Target, a PemK/MazF family toxin from an Actinomycetes type II toxin-antitoxin system: MTVTVKRGEIWRACVPYNEDPANGKERFVVVLGASPQGREEDEVVLVAPITSFGDGGRCRNGDVPILNWRNVTGLNKASWIRARRVWGANPNALVGSSPAGSVETGTMDQVLATIAEFF

Starting minibinder, 93 residues: MKTIVEAYRDLLNLFLSFEIFTKKNFKKIRKAFKELLKVVEEFLKNNPDLTEEEKKILKEFKKFLKKLIKSDYNPSEAFYFFRSLEKLRKILQ

Predicted structure:
Amino acid sequence: MTVTVKRGEIWRACVPYNEDPANGKERFVVVLGASPQGREEDEVVLVAPITSFGDGGRCRNGDVPILNWRNVTGLNKASWIRARRVWGANPNALVGSSPAGSVETGTMDQVLATIAEFF
Amino acid sequence: MKTIVEAYRDLLNLFLSFEIFTKKNFKKIRKAFKELLKVVEEFLKNNPDLTEEEKKILKEFKKFLKKLIKSDYNPSEAFYFFRSLEKLRKILQ
């Protein structure tokens, strides 16, 4: 049986604070790729974080808008993908059994292009 | 003649082309790591005038590539490739 996390899916991910590990925050992330075994201990999901630029934040070069953010469960305001912040996450950090939504193909193409140009 | 920039962009594009990192797809990624290693080795051989800092960065990158090439199927180790690319950009600009 295969549990698949697909490119373009948006998931909540639970990340503890470095300074206060008893507390953490959920961050939305977009999936760029994954190993095929689902959410097993040795597997990885390649992700980019999503931000709404709350108080004190600002849009930067390489941030890609999520045009369909209204269709993503839990995104309550305009949001961007921090395409230059690609990282590997443990699949067990993904919250729930299904994604919160997906980005459109054009948005994903822009994210991948931004990553390729940055590096 | 393929440059380091061209080789690592080919590797990056191949790496990002896969939505699923199967063992078969990872074999292709590892072959691209081997090609990049050859280009880095040729660059070091053909450019003896590099600064000591530049040589150090390229030698560390070469050592990292050799470690990845020797690895069995290990997608999580390959993701550290993205961190090493930032160091390399300074040399290639």
């Amino acid at each position: 049986m295969t549990v698949t996390v697909k490119r373009g899916e948006i998931w909540r991910a639970c990340v503890p604070y470095n300074e206060d590990p008893a507390n953490g925050k959920e961050r939305f992330v977009v999936v760029l790729g994954a190993s095929p075994q689902g959410r097993e201990e040795d597997e990885v999901v390649l992700v980019a974080p999503i931000t709404s630029f709350g108080d004190g934040g600002r849009c930067r070069n390489g941030d890609v808008p999520i045009l369909n953010w209204r269709n993503v469960t839990g995104l309550n305001k305009a949001s961007w993908i921090r395409a230059r912040r690609v990282w590997g996450a443990n699949p067990n950090a993904l919250v729930g059994s299904s994604p919160a939504g997906s980005v459109e193909t054009g948005t994903m193409d822009q994210v991948l292009a931004t990553i390729a140009e940055f590096f | 003649m393929k440059t380091i920039v061209e080789a690592y962009r080919d590797l990056l594009n191949l790496f990002l082309s896969f939505e699923i990192f199967t063992k078969k797809n990872f074999k292709k990624i590892r072959k691209a790591f081997k090609e990049l290693l050859k280009v880095v080795e040729e660059f070091l051989k053909n450019n003896p005038d590099l600064t000591e800092e530049e040589k150090k960065i390229l030698k560390e990158f070469k050592k990292f590539l050799k470690k990845l090439i020797k690895s069995d199927y290990n997608p999580s180790e390959a993701f550290y490739f993205f961190r090493s690319l930032e160091k390399l950009r300074k040399i290639l600009q």

The target site combines a helix (L112 and I115 to F118), the terminal F119, strand residues including G33, A34 and L46, and loop residues including R7, P36 and V44. The binder meets it with helix 1, the following loop and helix 4. All structures here are computed, so every binding effect is a prediction rather than a measurement. Each mutant is made from, and compared with, the baseline: the best design so far.

Suppose we change E to P at position 19 and I to S at position 20. Is that an upgrade for binding?

Prediction: No, a downgrade. In the baseline loop, E19 rests against target R7 and shares a backbone hydrogen bond with target A34, while I20 touches target P36. The mutant has no reliable placement on the target. Proline restricts the backbone and serine offers less nonpolar surface, so either could be responsible.

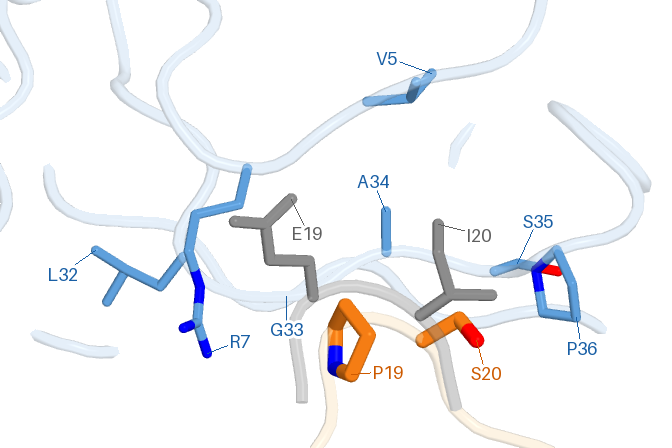
E to P at 19 and I to S at 20 near target R7, A34 and P36, with old side chains gray, new ones orange and target residues blue. Here and below, any dashes link polar atoms that lie close in one sampled model; the text goes by what most predictions agree on, which may be fewer bonds.

Would you expect L to I at position 16, with F to L at position 21, to destabilise the complex?

Prediction: Yes, it is likely destabilised. L16, in helix 1, lies against target L112 and I115 and hydrogen-bonds through its backbone to target R7. F21, in the loop, covers target G33 and A34. The mutant cannot be docked with confidence. Both replacements are hydrophobic, so shape may matter, but their effects cannot be separated.

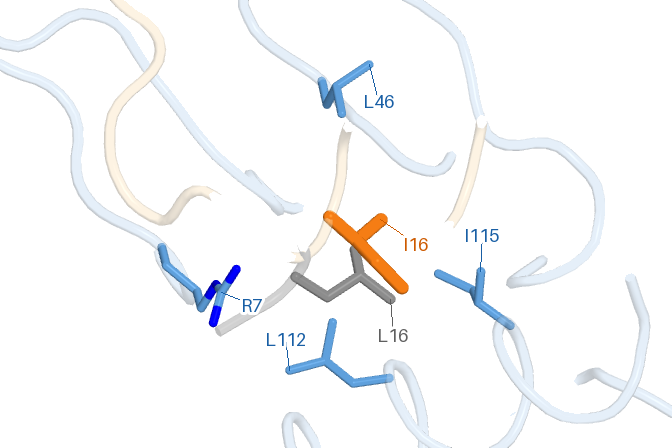
L to I at 16, near target R7, L46, L112 and I115.

Would L to I at position 12, with R to H at position 89, hurt how the binder sticks?

Prediction: No, it should help. In helix 1, L12 only grazes target I115, A116 and F119, whereas I12 settles against I115 and F119. In helix 4, H89 keeps arginine's packing and backbone hydrogen bond with target F118 and adds contact with F119. A snugger fit around the target's hydrophobic end may explain the gain, though neither substitution can be credited alone. Both join the baseline.

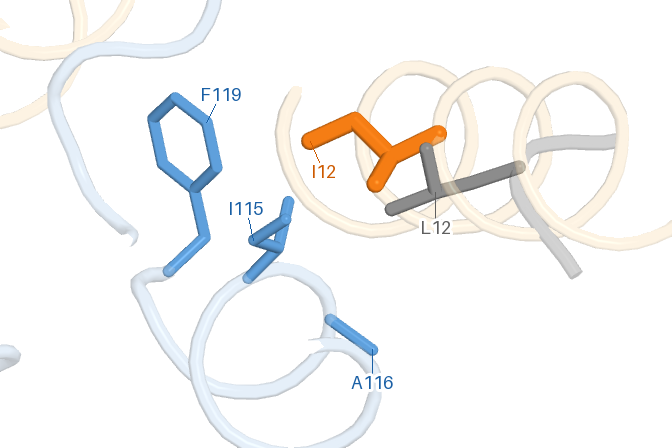
L to I at 12, near target I115, A116 and F119.

After E to H at position 19, does binding go down?

Prediction: Yes, sharply. The baseline's contacts with target R7 and A34 give way to an uncertain binding position. Histidine lacks glutamate's negative charge, which plausibly suits the positive R7.

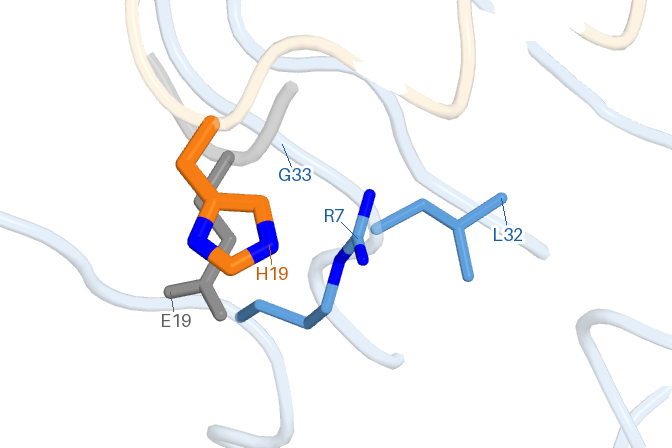
E to H at 19, near target R7, L32 and G33.

Suppose we swap S to Y at position 84. Would that be an upgrade?

Prediction: Yes, an upgrade. Neither serine nor tyrosine makes lasting contact with the target from this helix 4 position, so the contacts do not explain the gain. Y84 is carried forward.

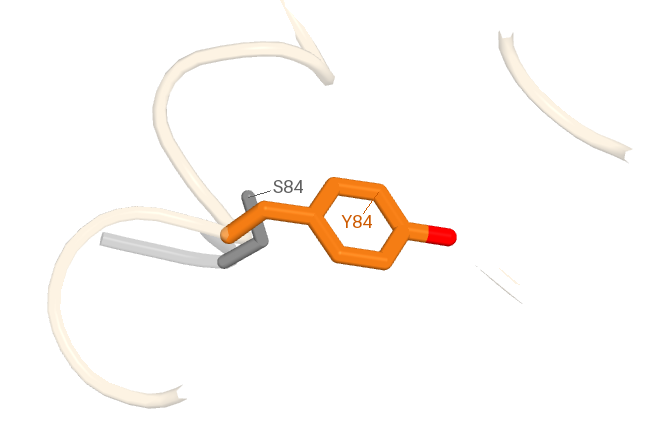
S to Y at 84, with no target residue close enough to be drawn.

Would you expect E to L at position 19 to destabilise the complex?

Prediction: Yes, severely. Leucine puts an uncharged, greasy side chain where glutamate meets target R7, and no dependable complex emerges. Together with histidine, this suggests that the loop needs its acidic group.

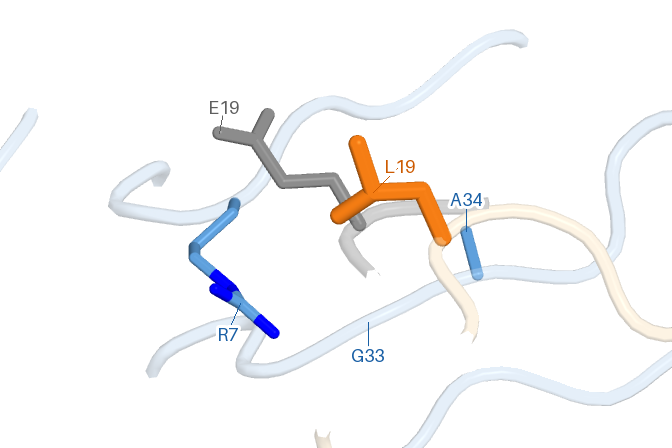
E to L at 19, near target R7, G33 and A34.

Would F to I at position 15 hurt binding?

Prediction: No, it should help. F15, in helix 1, has no persistent target contact, and I15 just brushes target L46. Elsewhere, binder Y8 and H89 gain hydrogen bonds to the backbone of target F119, and binder Y73 meets target D42. Binder F79 loses target V45 and G88, and binder L85 loses target F118. The smaller side chain may let the binder seat itself differently. I15 joins the baseline.

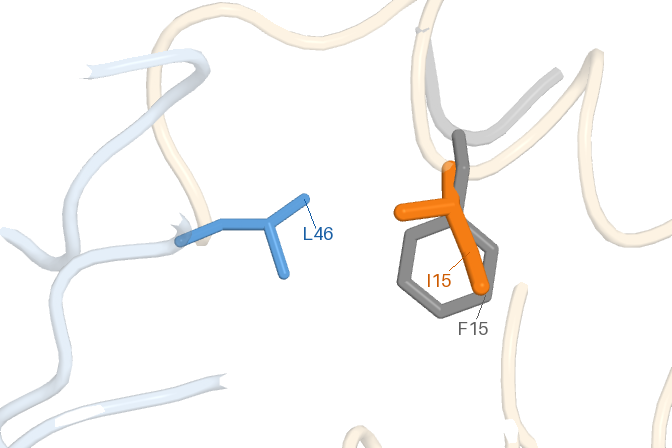
F to I at 15, near target L46.

With R to K at position 9 and R to P at position 83, does binding go down?

Prediction: Yes, it drops. In helix 1, K9 preserves arginine's hydrogen bond to the backbone of target F119 and adds packing there. In helix 4, P83 trades faint contact with target N18 and W87 for faint contact with V86. Binder F79 gains target G88, but Y8 and H89 lose their bonds to F119, and binder S76 leaves target V44. Proline may distort the helix, though either substitution could contribute.

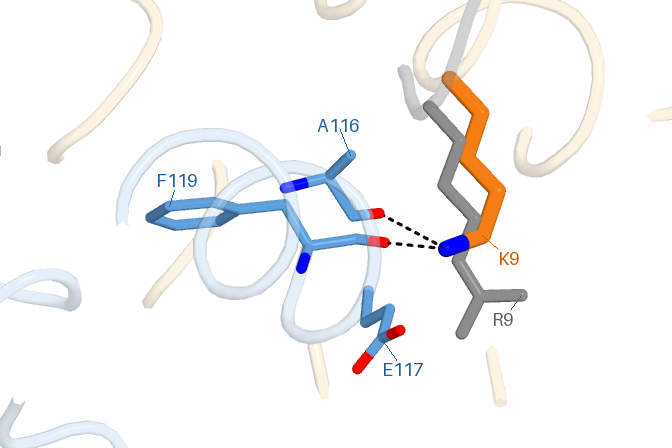
R to K at 9, near target A116, E117 and F119.

Suppose we put in F to Y at position 82. Is that an upgrade?

Prediction: No, a large downgrade. F82, in helix 4, sits against target L46 and V86. Tyrosine keeps only V86, and the Y8 and H89 bonds to target F119 disappear. Its added hydroxyl probably fits poorly in this nonpolar patch.

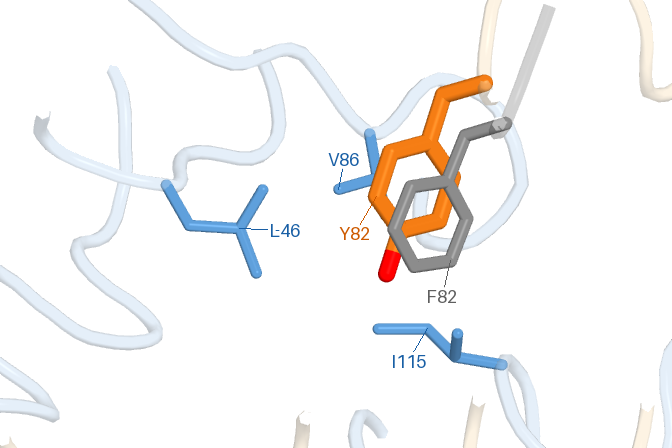
F to Y at 82, near target L46, V86 and I115.

Would you expect R to V at position 9 to destabilise the complex?

Prediction: Yes, it is likely destabilised. Valine touches target F119 but cannot supply arginine's side-chain hydrogen bond, and the bonds from Y8 and H89 go too. Binder V5 gains packing with F119, and L85 with target F118. Apparently, nonpolar contact does not make up for those bonds.

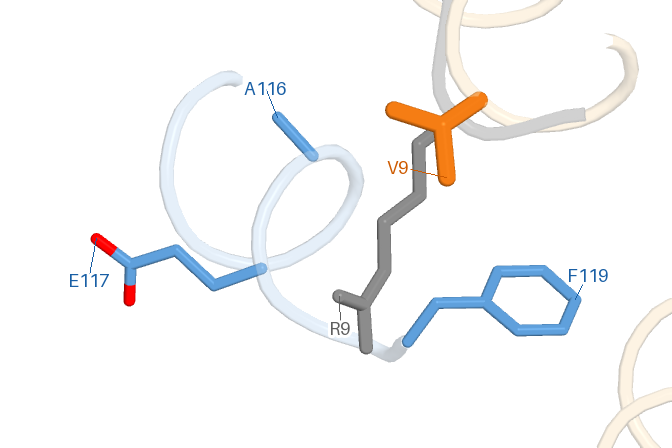
R to V at 9, near target A116, E117 and F119.

Would R to W at position 83 hurt binding?

Prediction: Yes, it should hurt. Arginine's light touch on target N18 and W87 is lost, and the bulky tryptophan finds no stable partner. F79 gains target G88, but Y73 leaves target D42, and Y8 and H89 lose their bonds to F119. The local contacts do not explain these wider changes.

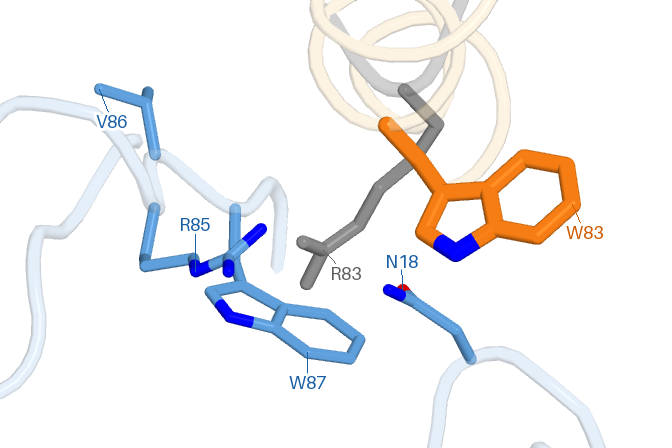
R to W at 83, near target N18, R85, V86 and W87.

After L to Y at position 85, does binding go down?

Prediction: Yes, it declines. From helix 4, leucine contacts target F119, while tyrosine also reaches target R84 and F118. However, Y8 loses its hydrogen bond to F119. The larger ring may nudge the target's terminus out of position despite touching more of it.

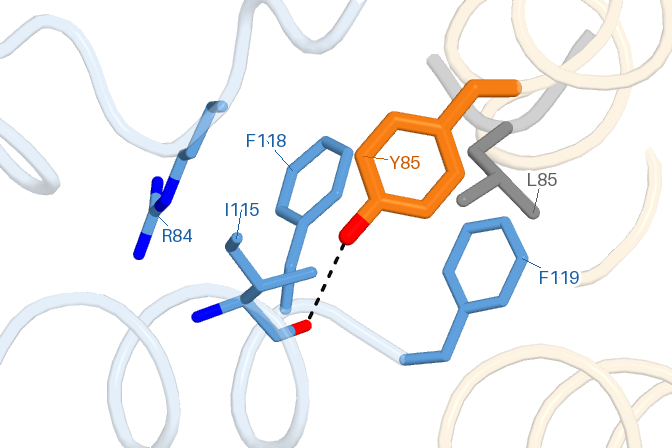
L to Y at 85, near target R84, I115, F118 and F119.

Suppose we change R to D at position 9 and R to E at position 83. Is that an upgrade?

Prediction: No, a major downgrade. The baseline arginines bond to target F119 and skim target N18 and W87, respectively, but the mutant has no trustworthy docking position. D9 might be repelled by the target's negatively charged terminus, although the two charge reversals are not tested separately.

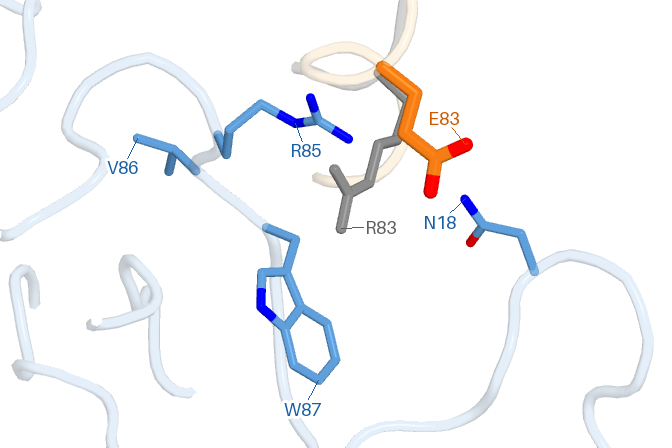
R to E at 83, near target N18, R85, V86 and W87.

Would you expect E to D at position 19 to destabilise the complex?

Prediction: Yes, it is likely destabilised. Aspartate retains the contact with target R7 and the backbone bond with A34, yet Y73 leaves target D42, and Y8 and H89 lose their bonds to F119. Keeping the charge seems to preserve docking where histidine and leucine do not, but glutamate's extra length also appears to matter.

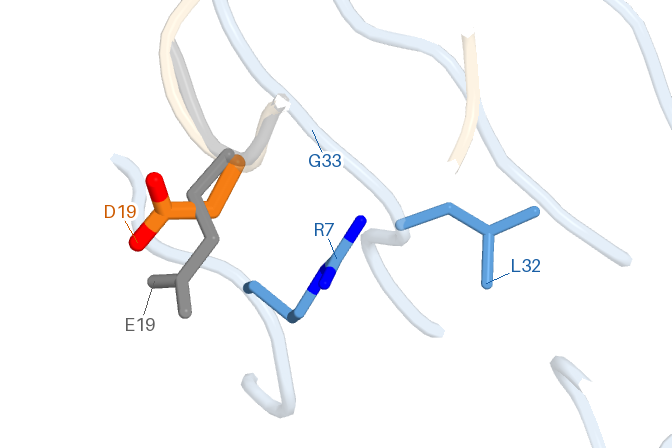
E to D at 19, near target R7, L32 and G33.

Would F to T at position 21 hurt binding?

Prediction: Yes, badly. F21 now spans target G33, A34 and L46 and shares a backbone hydrogen bond with A34. With threonine, the binder's placement becomes unreliable. A small polar side chain probably cannot replace the broad ring over this strand surface.

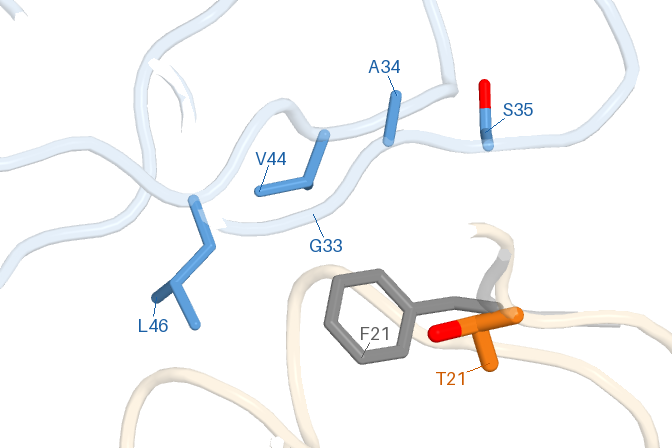
F to T at 21, near target G33, A34, S35, V44 and L46.

After N to K at position 13, does binding go down?

Prediction: No, it goes up. In helix 1, asparagine only skims target A116, whereas lysine lies against it, plausibly using its longer hydrocarbon stem. Binder K23, in helix 2, also gains a salt bridge with target E41. K13 is kept.

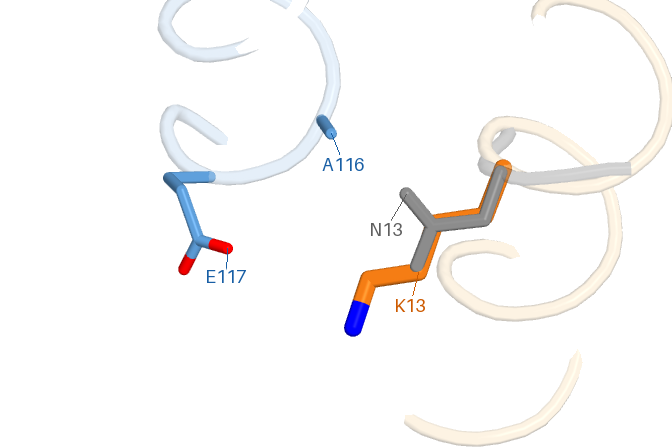
N to K at 13, near target A116 and E117.

This mutant is the best overall, with a confidently modelled interface and far better predicted binding than the start. It carries I12, K13, I15, Y84 and H89.

Final design: MKTIVEAYRDLIKLILSFEIFTKKNFKKIRKAFKELLKVVEEFLKNNPDLTEEEKKILKEFKKFLKKLIKSDYNPSEAFYFFRYLEKLHKILQ

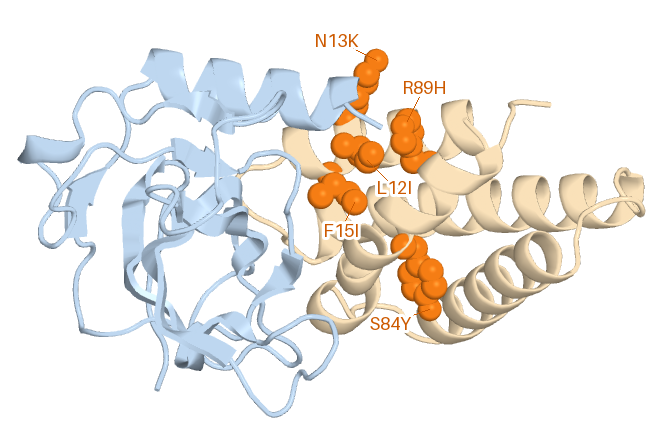
The final complex, with the target pale blue, the binder pale orange and side chains that differ from the start as orange spheres.

The predictions favor a binder that holds both the target's terminus and its strand surface. Around target F119, they favor hydrogen-bond donors (Y8, R9, H89) beside a compact L85. Along the target helix, they favor aliphatic contacts from I12, L16 and the stem of K13. The binder loop does best with glutamate at 19 beside target R7 and phenylalanine at 21 over G33 and A34, with both backbones bonded to A34. Binder F79 and F82 supply nonpolar rings against target V44, L46 and V86. I15 and Y84 are also favored, despite little or no direct contact.

The predictions argue against removing the charge or shortening the side chain at 19, a small polar residue at 21, tyrosine at 82 or 85, valine at 9 and tryptophan at 83. Extra packing is unlikely to help when it costs hydrogen bonds to target F119.